Client: The target is a PaaI family thioesterase from Sulfuritalea sp., possibly one domain of it: MTNDIPEGFKPLKRGGGYLTSLGPWYYRIDASKGGERGQMVLAIRVEDRHTNIRHIAHGGFLVSMFDTALGIVVSSSKEPPQPIVTVSLTTNFVSGAEPGDWVEAHVDLDRMGGRLAYASCTLVCGERVIMTGTGVFALMKPAVPKERTDG

The starting design is a 94-residue minibinder: MKEIEKEWLEILKLIYENKGKKALKAFKKLEEKLEEAKEELRKNKTADNLDKIYNISYVEYRVIEYLAADGTEFKMTDEEFEMLKSILEDIFAN

Predicted starting complex, target first:
Amino acid sequence: MTNDIPEGFKPLKRGGGYLTSLGPWYYRIDASKGGERGQMVLAIRVEDRHTNIRHIAHGGFLVSMFDTALGIVVSSSKEPPQPIVTVSLTTNFVSGAEPGDWVEAHVDLDRMGGRLAYASCTLVCGERVIMTGTGVFALMKPAVPKERTDG
Amino acid sequence: MKEIEKEWLEILKLIYENKGKKALKAFKKLEEKLEEAKEELRKNKTADNLDKIYNISYVEYRVIEYLAADGTEFKMTDEEFEMLKSILEDIFAN
């Protein structure tokens, strides 16, 4: 079975242990969104190990993809990236994804407020909608290096 | 660009070796060069150039977080070091 990667996508190397364990993930930059900065489109080829007992993508796997895609777009909307934590996700499981499906996450950044960010996301396989929904993220204080004294 | 890559890899190594003071000093010298590199890439907003800007900004952000933690809150793991190193290699591969 071929695992062809659509043109323009590259392996995603970011993430922690959890995200990596679900991979391999792929991404491309959509220059038509996100203004001057463009915007990331996260994608994955669904595999058997991502499925539930009925052999369709596990709902939790889809939510993990959904949360990750939203978080990347919100965080990377700022330079340097904005630290965030997820406050809420609202999801609609529209249709199943099956092993072999190439699923892409397309995000709309709805609002960057002072304390919260709001974004929407749709997971698609071709023309087929897999999941729709929204996320709310808390904007965390950026880290600041502390100068040391050796003295 | 190759000079920038070498300097950045040294900073990652210093952080990995828990030499935060040396890493911070080196990073402050690198910051202006990183901004210049990003501005050069912005002159031609292809998907590839935008991707490089994203990756530069990401590694810069991670470096700042490790420098802020200074080995107290969290340390760079072997896996994180190799991941960041791989991202840098991709940025400067042409």

Where does it sit?

Consultant: Mostly against target loops, around Lys13, Arg37, Glu79 and Pro145, and a strand carrying Tyr27 and Ile29. All structures and outcomes here are computed, not measured. Each step alters the baseline, the best binder so far, which only an improvement replaces.

Client: Binder Asp51 forms a salt bridge with target Lys10 and hydrogen-bonds to Tyr27. Does aspartate 51 to threonine damage binding?

Consultant: It doesn't; predicted binding is stable. Threonine rests against Tyr27 without either bond, suggesting both are dispensable here.

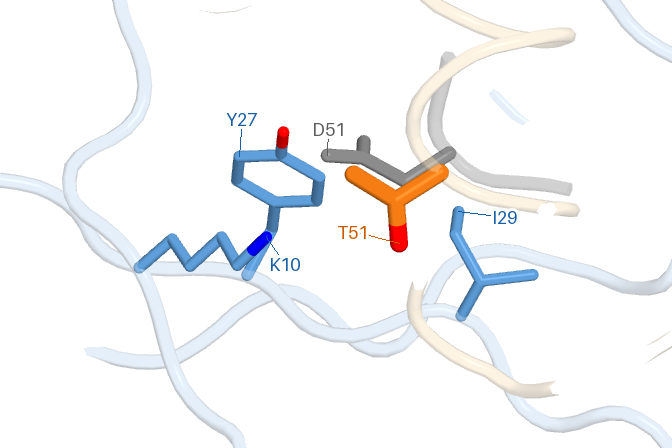
Aspartate 51 (gray) to threonine (orange), with target Lys10, Tyr27 and Ile29 (blue). The close-ups each come from a single predicted structure, whose polar contacts are dashed; a bond that most other predictions lack is treated as absent in the text.

Client: Binder Lys45 pairs with target Glu36. Would you keep lysine 45 to tryptophan or drop it?

Consultant: Drop it; predicted binding suffers badly. The variant cannot be placed reliably, so lost charge and added bulk are only possible causes.

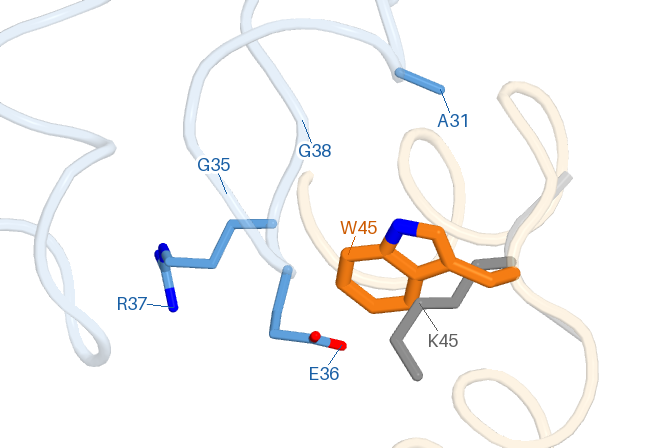
Lysine 45 to tryptophan, overlaid on the earlier pose near target Glu36 and Arg37.

Client: Binder Leu24 touches target Pro145 and Glu147. Rate leucine 24 to methionine as positive, negative or null for predicted affinity.

Consultant: Null, most likely. Methionine retains the Pro145 contact, which may be enough.

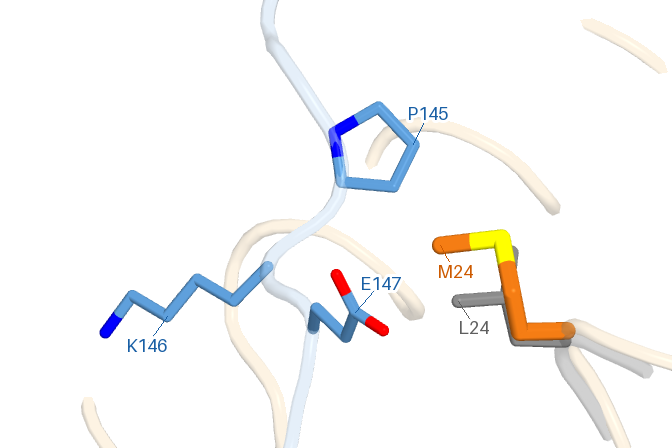
Leucine 24 to methionine, beside target Pro145 and Glu147.

Client: Binder Leu50 meets target Ile29, Ala31 and Arg37; binder Tyr58 meets Arg14. Does leucine 50 to valine with tyrosine 58 to phenylalanine favor or disfavor binding?

Consultant: It strongly disfavors predicted binding. Phenylalanine keeps Arg14, but valine reaches only Ile29, and binder Tyr54 loses its hydrogen bonds to the target backbone. Looser packing is plausible, though neither substitution is isolated.

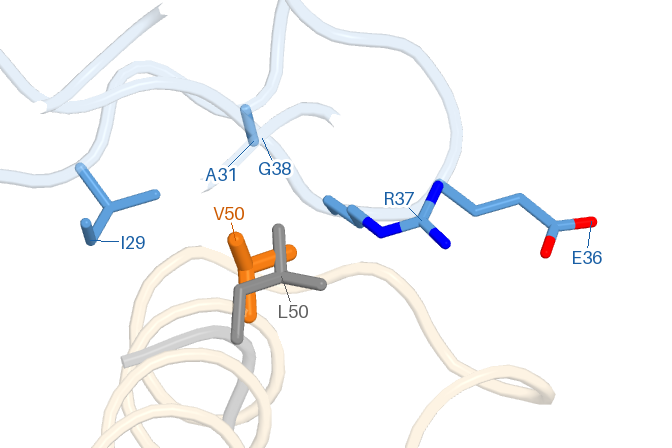
Leucine 50 to valine, near target Ile29, Ala31 and Arg37.

Client: Binder Asp51 engages target Lys10 and Tyr27, while binder loop residue Gly71 has no steady partner. True or false: aspartate 51 to serine with glycine 71 to proline favors binding.

Consultant: True, as predicted, and this becomes the baseline. Serine hydrogen-bonds to Tyr27, proline meets target Asp150, and binder Gly20 also bonds to Asp150. Proline may stiffen the loop, but the credit belongs to the pair.

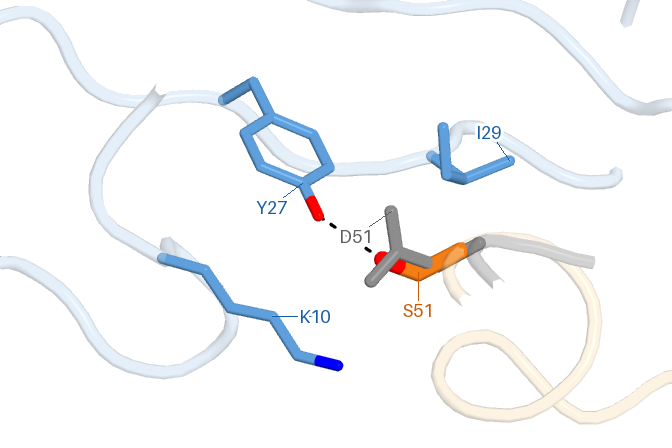
Aspartate 51 to serine, near target Lys10 and Tyr27.

Client: Binder Met83, in helix 4, lies against target Lys13 and Arg14. How does methionine 83 to leucine change binding?

Consultant: It boosts predicted binding and joins the baseline. Leucine keeps both partners, and binder Tyr58 gains a hydrogen bond to target Gly15's backbone. A less flexible side chain may settle better against those partners' hydrocarbon stems.

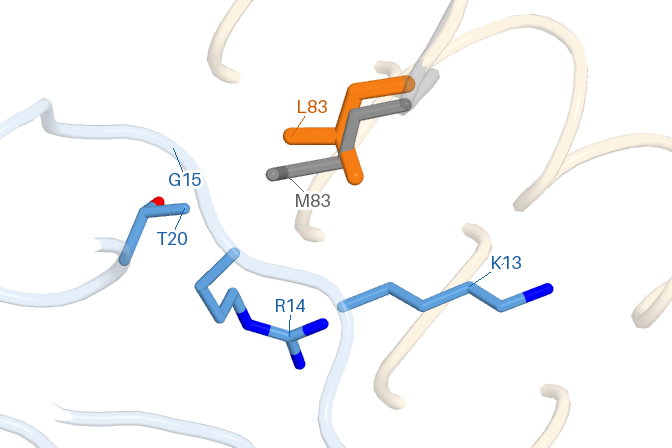
Methionine 83 to leucine, beside target Lys13, Arg14 and Gly15.

Client: The binder's own Glu79 has no lasting target contact. Does glutamate 79 to alanine damage binding?

Consultant: It doesn't; modelled binding holds. Alanine finds no partner either, so the position probably matters little.

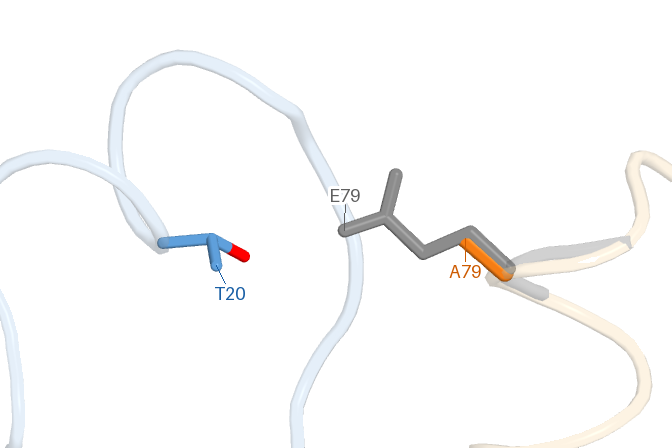
Binder glutamate 79 to alanine, with target Thr20.

Client: Binder Ala68 touches target Ala143 and Val144, and its backbone bonds to Lys146. Keep or drop alanine 68 to leucine?

Consultant: Drop it; predicted binding suffers. Leucine meets Ala143 and Pro145, while backbone pairing with target Asp150 disappears. The extra bulk may displace the target's tail.

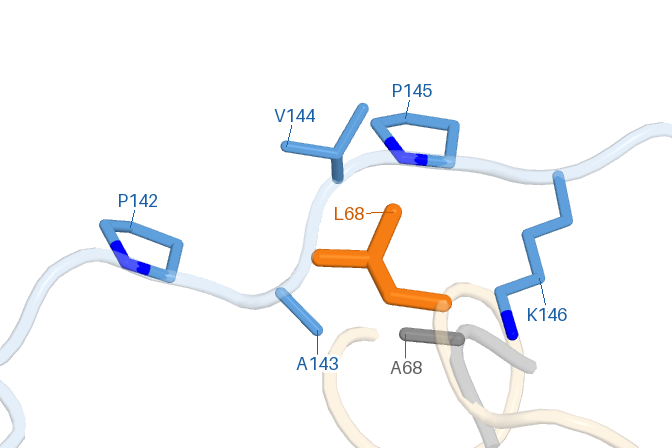
Alanine 68 to leucine, along target Pro142 through Lys146.

Client: Binder Leu67 touches target Pro145, with backbone bonds to Lys146 and Arg148; binder Asp90 pairs with Lys13. Rate leucine 67 to alanine with aspartate 90 to glutamate.

Consultant: Strongly negative for predicted affinity. Glutamate preserves the salt bridge, but alanine keeps only the Arg148 bond. Lost packing on the tail is a possible cause, though the substitutions come together.

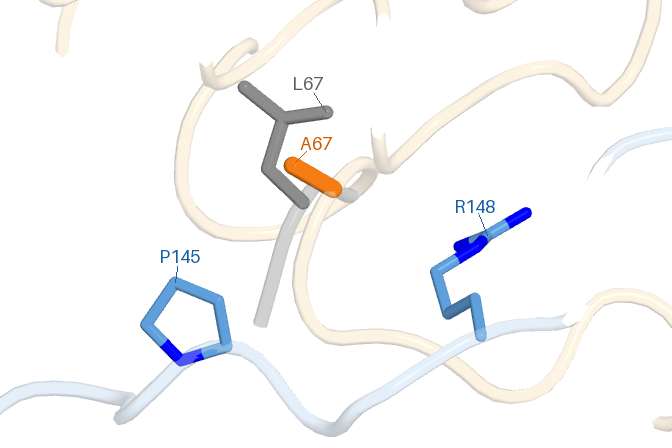
Leucine 67 to alanine, near target Pro145 and Arg148.

Client: Binder Tyr66 bonds through its backbone to target Arg148. Does tyrosine 66 to phenylalanine favor or disfavor binding?

Consultant: Neither, in the prediction. The backbone bond survives, so the hydroxyl appears unnecessary.

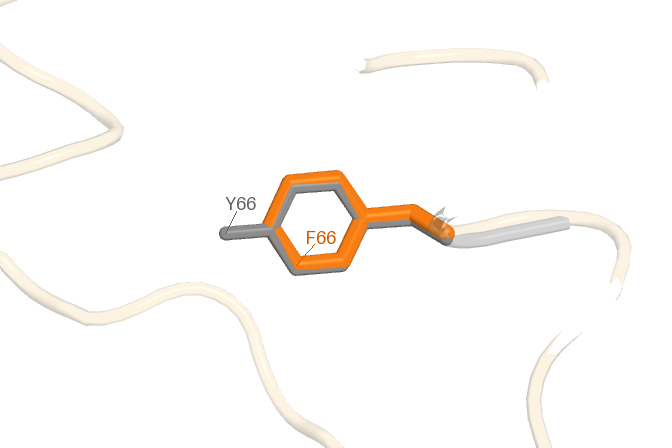
Tyrosine 66 to phenylalanine, with no target residue close enough to draw.

Client: Binder Ala47 grazes target Ile29, and binder Ser51 rests on Tyr27. True or false: alanine 47 to aspartate with serine 51 to threonine favors binding.

Consultant: False; predicted binding falls sharply. Aspartate still only grazes Ile29, and threonine touches target Lys10 and Tyr27. Farther along helix 3, binder Ile64 trades target Ala143 and Pro145 for Pro80, suggesting a shift that either substitution could cause.

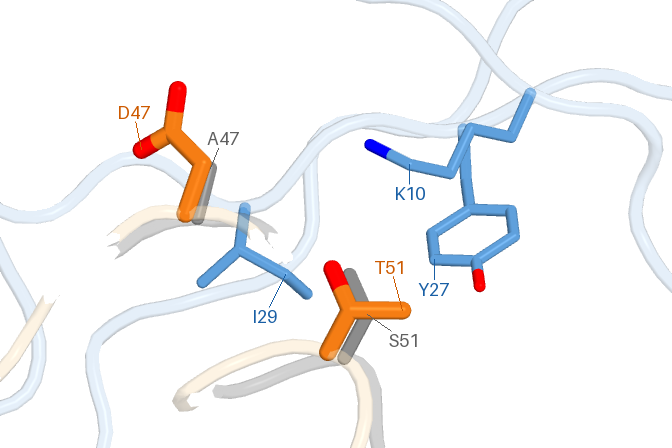
Serine 51 to threonine and alanine 47 to aspartate, near target Lys10, Tyr27 and Ile29.

Client: Binder loop residue Lys19 touches target Gly151. How does lysine 19 to asparagine change binding?

Consultant: It leaves predicted binding about as is. Asparagine keeps the contact, which apparently needs no charge.

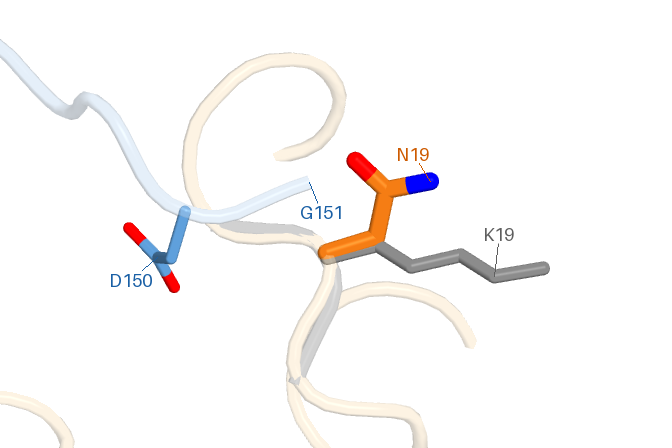
Lysine 19 to asparagine, beside target Asp150 and Gly151.

Client: Binder Leu67 holds the target's tail around Pro145, and binder Leu83 meets Lys13 and Arg14. Does leucine 67 to lysine with leucine 83 to phenylalanine damage binding?

Consultant: It does; predicted binding suffers greatly. Phenylalanine adds target Gly15, while lysine keeps Pro145 but loses the backbone bonds to Lys146 and Arg148. The tail may loosen, though neither substitution can be blamed alone.

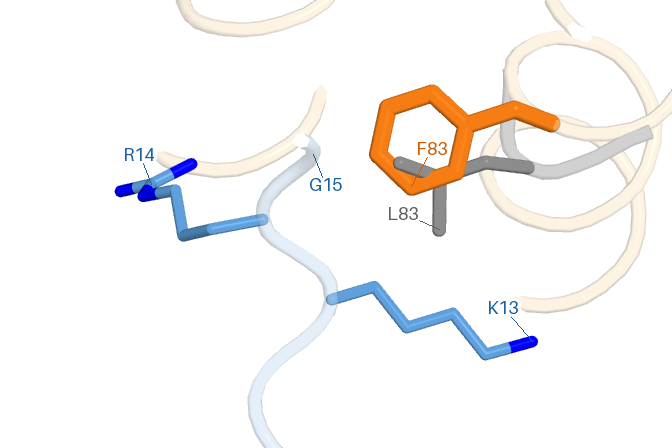
Leucine 83 to phenylalanine, beside target Lys13, Arg14 and Gly15.

Client: Binder Ile87 leans on target Lys13. Keep or drop isoleucine 87 to lysine?

Consultant: Drop it; predicted binding is far weaker. Lysine keeps the contact and bonds to Lys13's backbone, but swapping a hydrophobic neighbor for another positive charge probably costs more.

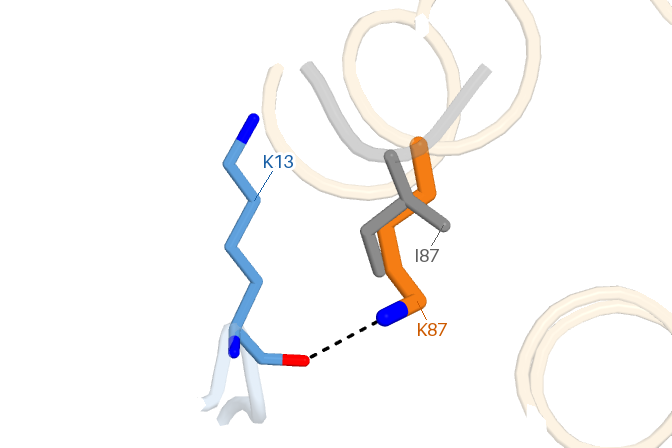
Isoleucine 87 to lysine, beside target Lys13.

Client: Binder Tyr61 lies against target Pro81. Rate tyrosine 61 to phenylalanine for predicted affinity.

Consultant: Null, most likely. Phenylalanine also covers Pro81, so the ring seems sufficient in this baseline.

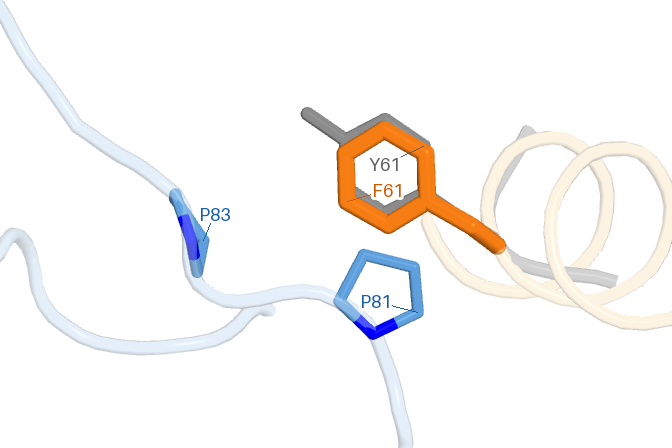
Tyrosine 61 to phenylalanine, near target Pro81 and Pro83.

Client: Binder Glu60, in helix 3, sits close to target Glu79. Does glutamate 60 to alanine favor or disfavor binding?

Consultant: It favors predicted binding and enters the baseline. Alanine has no steady partner, so relief of charge repulsion is the likely reason. Binder Tyr61 gains target Pro83 and a hydrogen bond to Ala143's backbone, while binder Lys22 pairs backbones with Gly151.

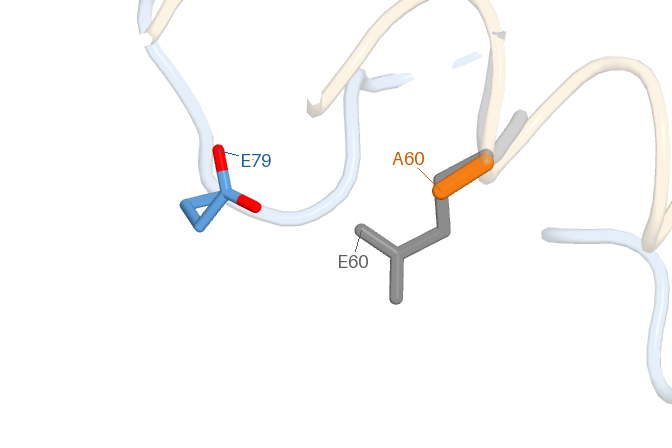
Glutamate 60 to alanine, near target Glu79.

Client: Binder Ser51 hydrogen-bonds to target Tyr27. True or false: returning serine 51 to aspartate favors binding.

Consultant: False; it disfavors predicted binding. Aspartate keeps Tyr27, touches target Ile29 and restores the Lys10 salt bridge, so local contacts don't explain the decline. Losses elsewhere, at target Arg14, Gly15 and Gly151, may contribute.

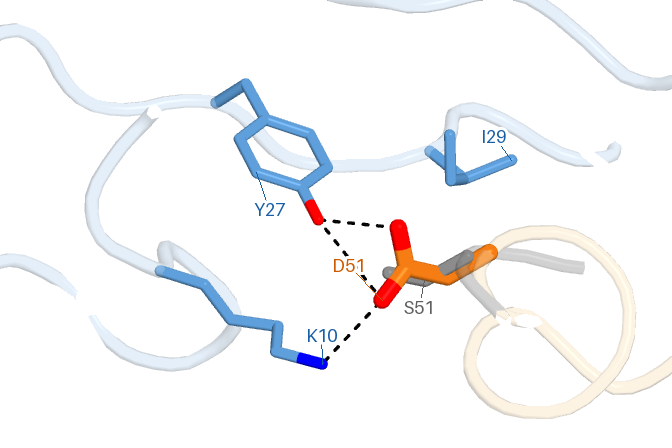
Serine 51 to aspartate, near target Lys10, Tyr27 and Ile29.

Client: Binder Lys28 has no steady target partner in this baseline. How does lysine 28 to serine change binding?

Consultant: It leaves predicted binding essentially unchanged. Serine is also unengaged, which probably explains why.

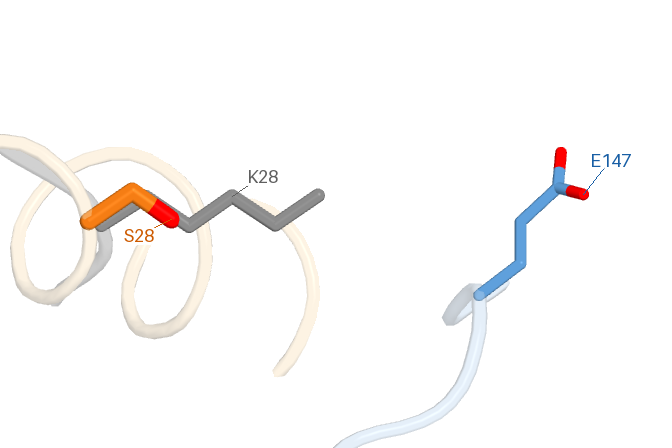
Lysine 28 to serine, with target Glu147.

Client: Which design is best overall?

Consultant: The one combining aspartate 51 to serine, glutamate 60 to alanine, glycine 71 to proline and methionine 83 to leucine. Its predicted binding is far better than the starting design's, and its interface is confidently modelled.

Its sequence is: MKEIEKEWLEILKLIYENKGKKALKAFKKLEEKLEEAKEELRKNKTADNLSKIYNISYVAYRVIEYLAADPTEFKMTDEEFELLKSILEDIFAN

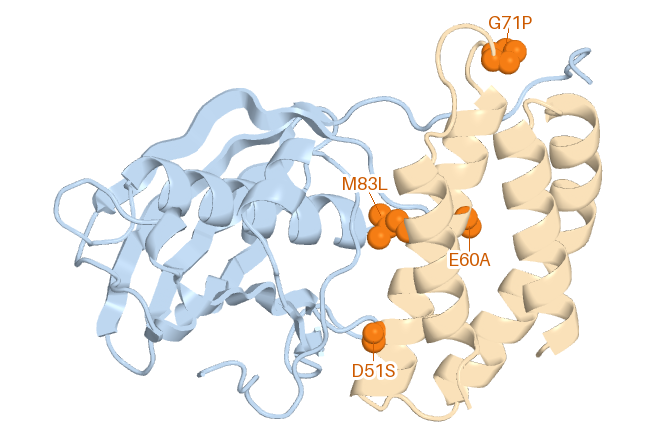
The final complex, with the target pale blue, the binder pale orange and substituted side chains as orange spheres.

Client: What does this target want from a binder?

Consultant: The predictions favor a central helix with hydrophobic and aromatic side chains: binder Leu50 and Tyr54 against target Ile29 and Arg37, Tyr58 against Arg14, and a ring at 61 over Pro81. On that helix, they prefer serine to aspartate at 51, and alanine to glutamate at 60, near the target's acidic Glu79.

Along the target's tail, they favor binder Leu24, Ile64 and Leu67 around Pro145, a small residue at 68, and backbone hydrogen bonds to Asp150, with binder Pro71 alongside. Target Lys13 suits aliphatic side chains at binder 83 and 87 and an acid at 90.

They argue against tryptophan at binder 45, leucine at 68 and lysine at 87. Replacing binder Leu50 or Leu67 also looks risky, although that evidence comes only from paired substitutions.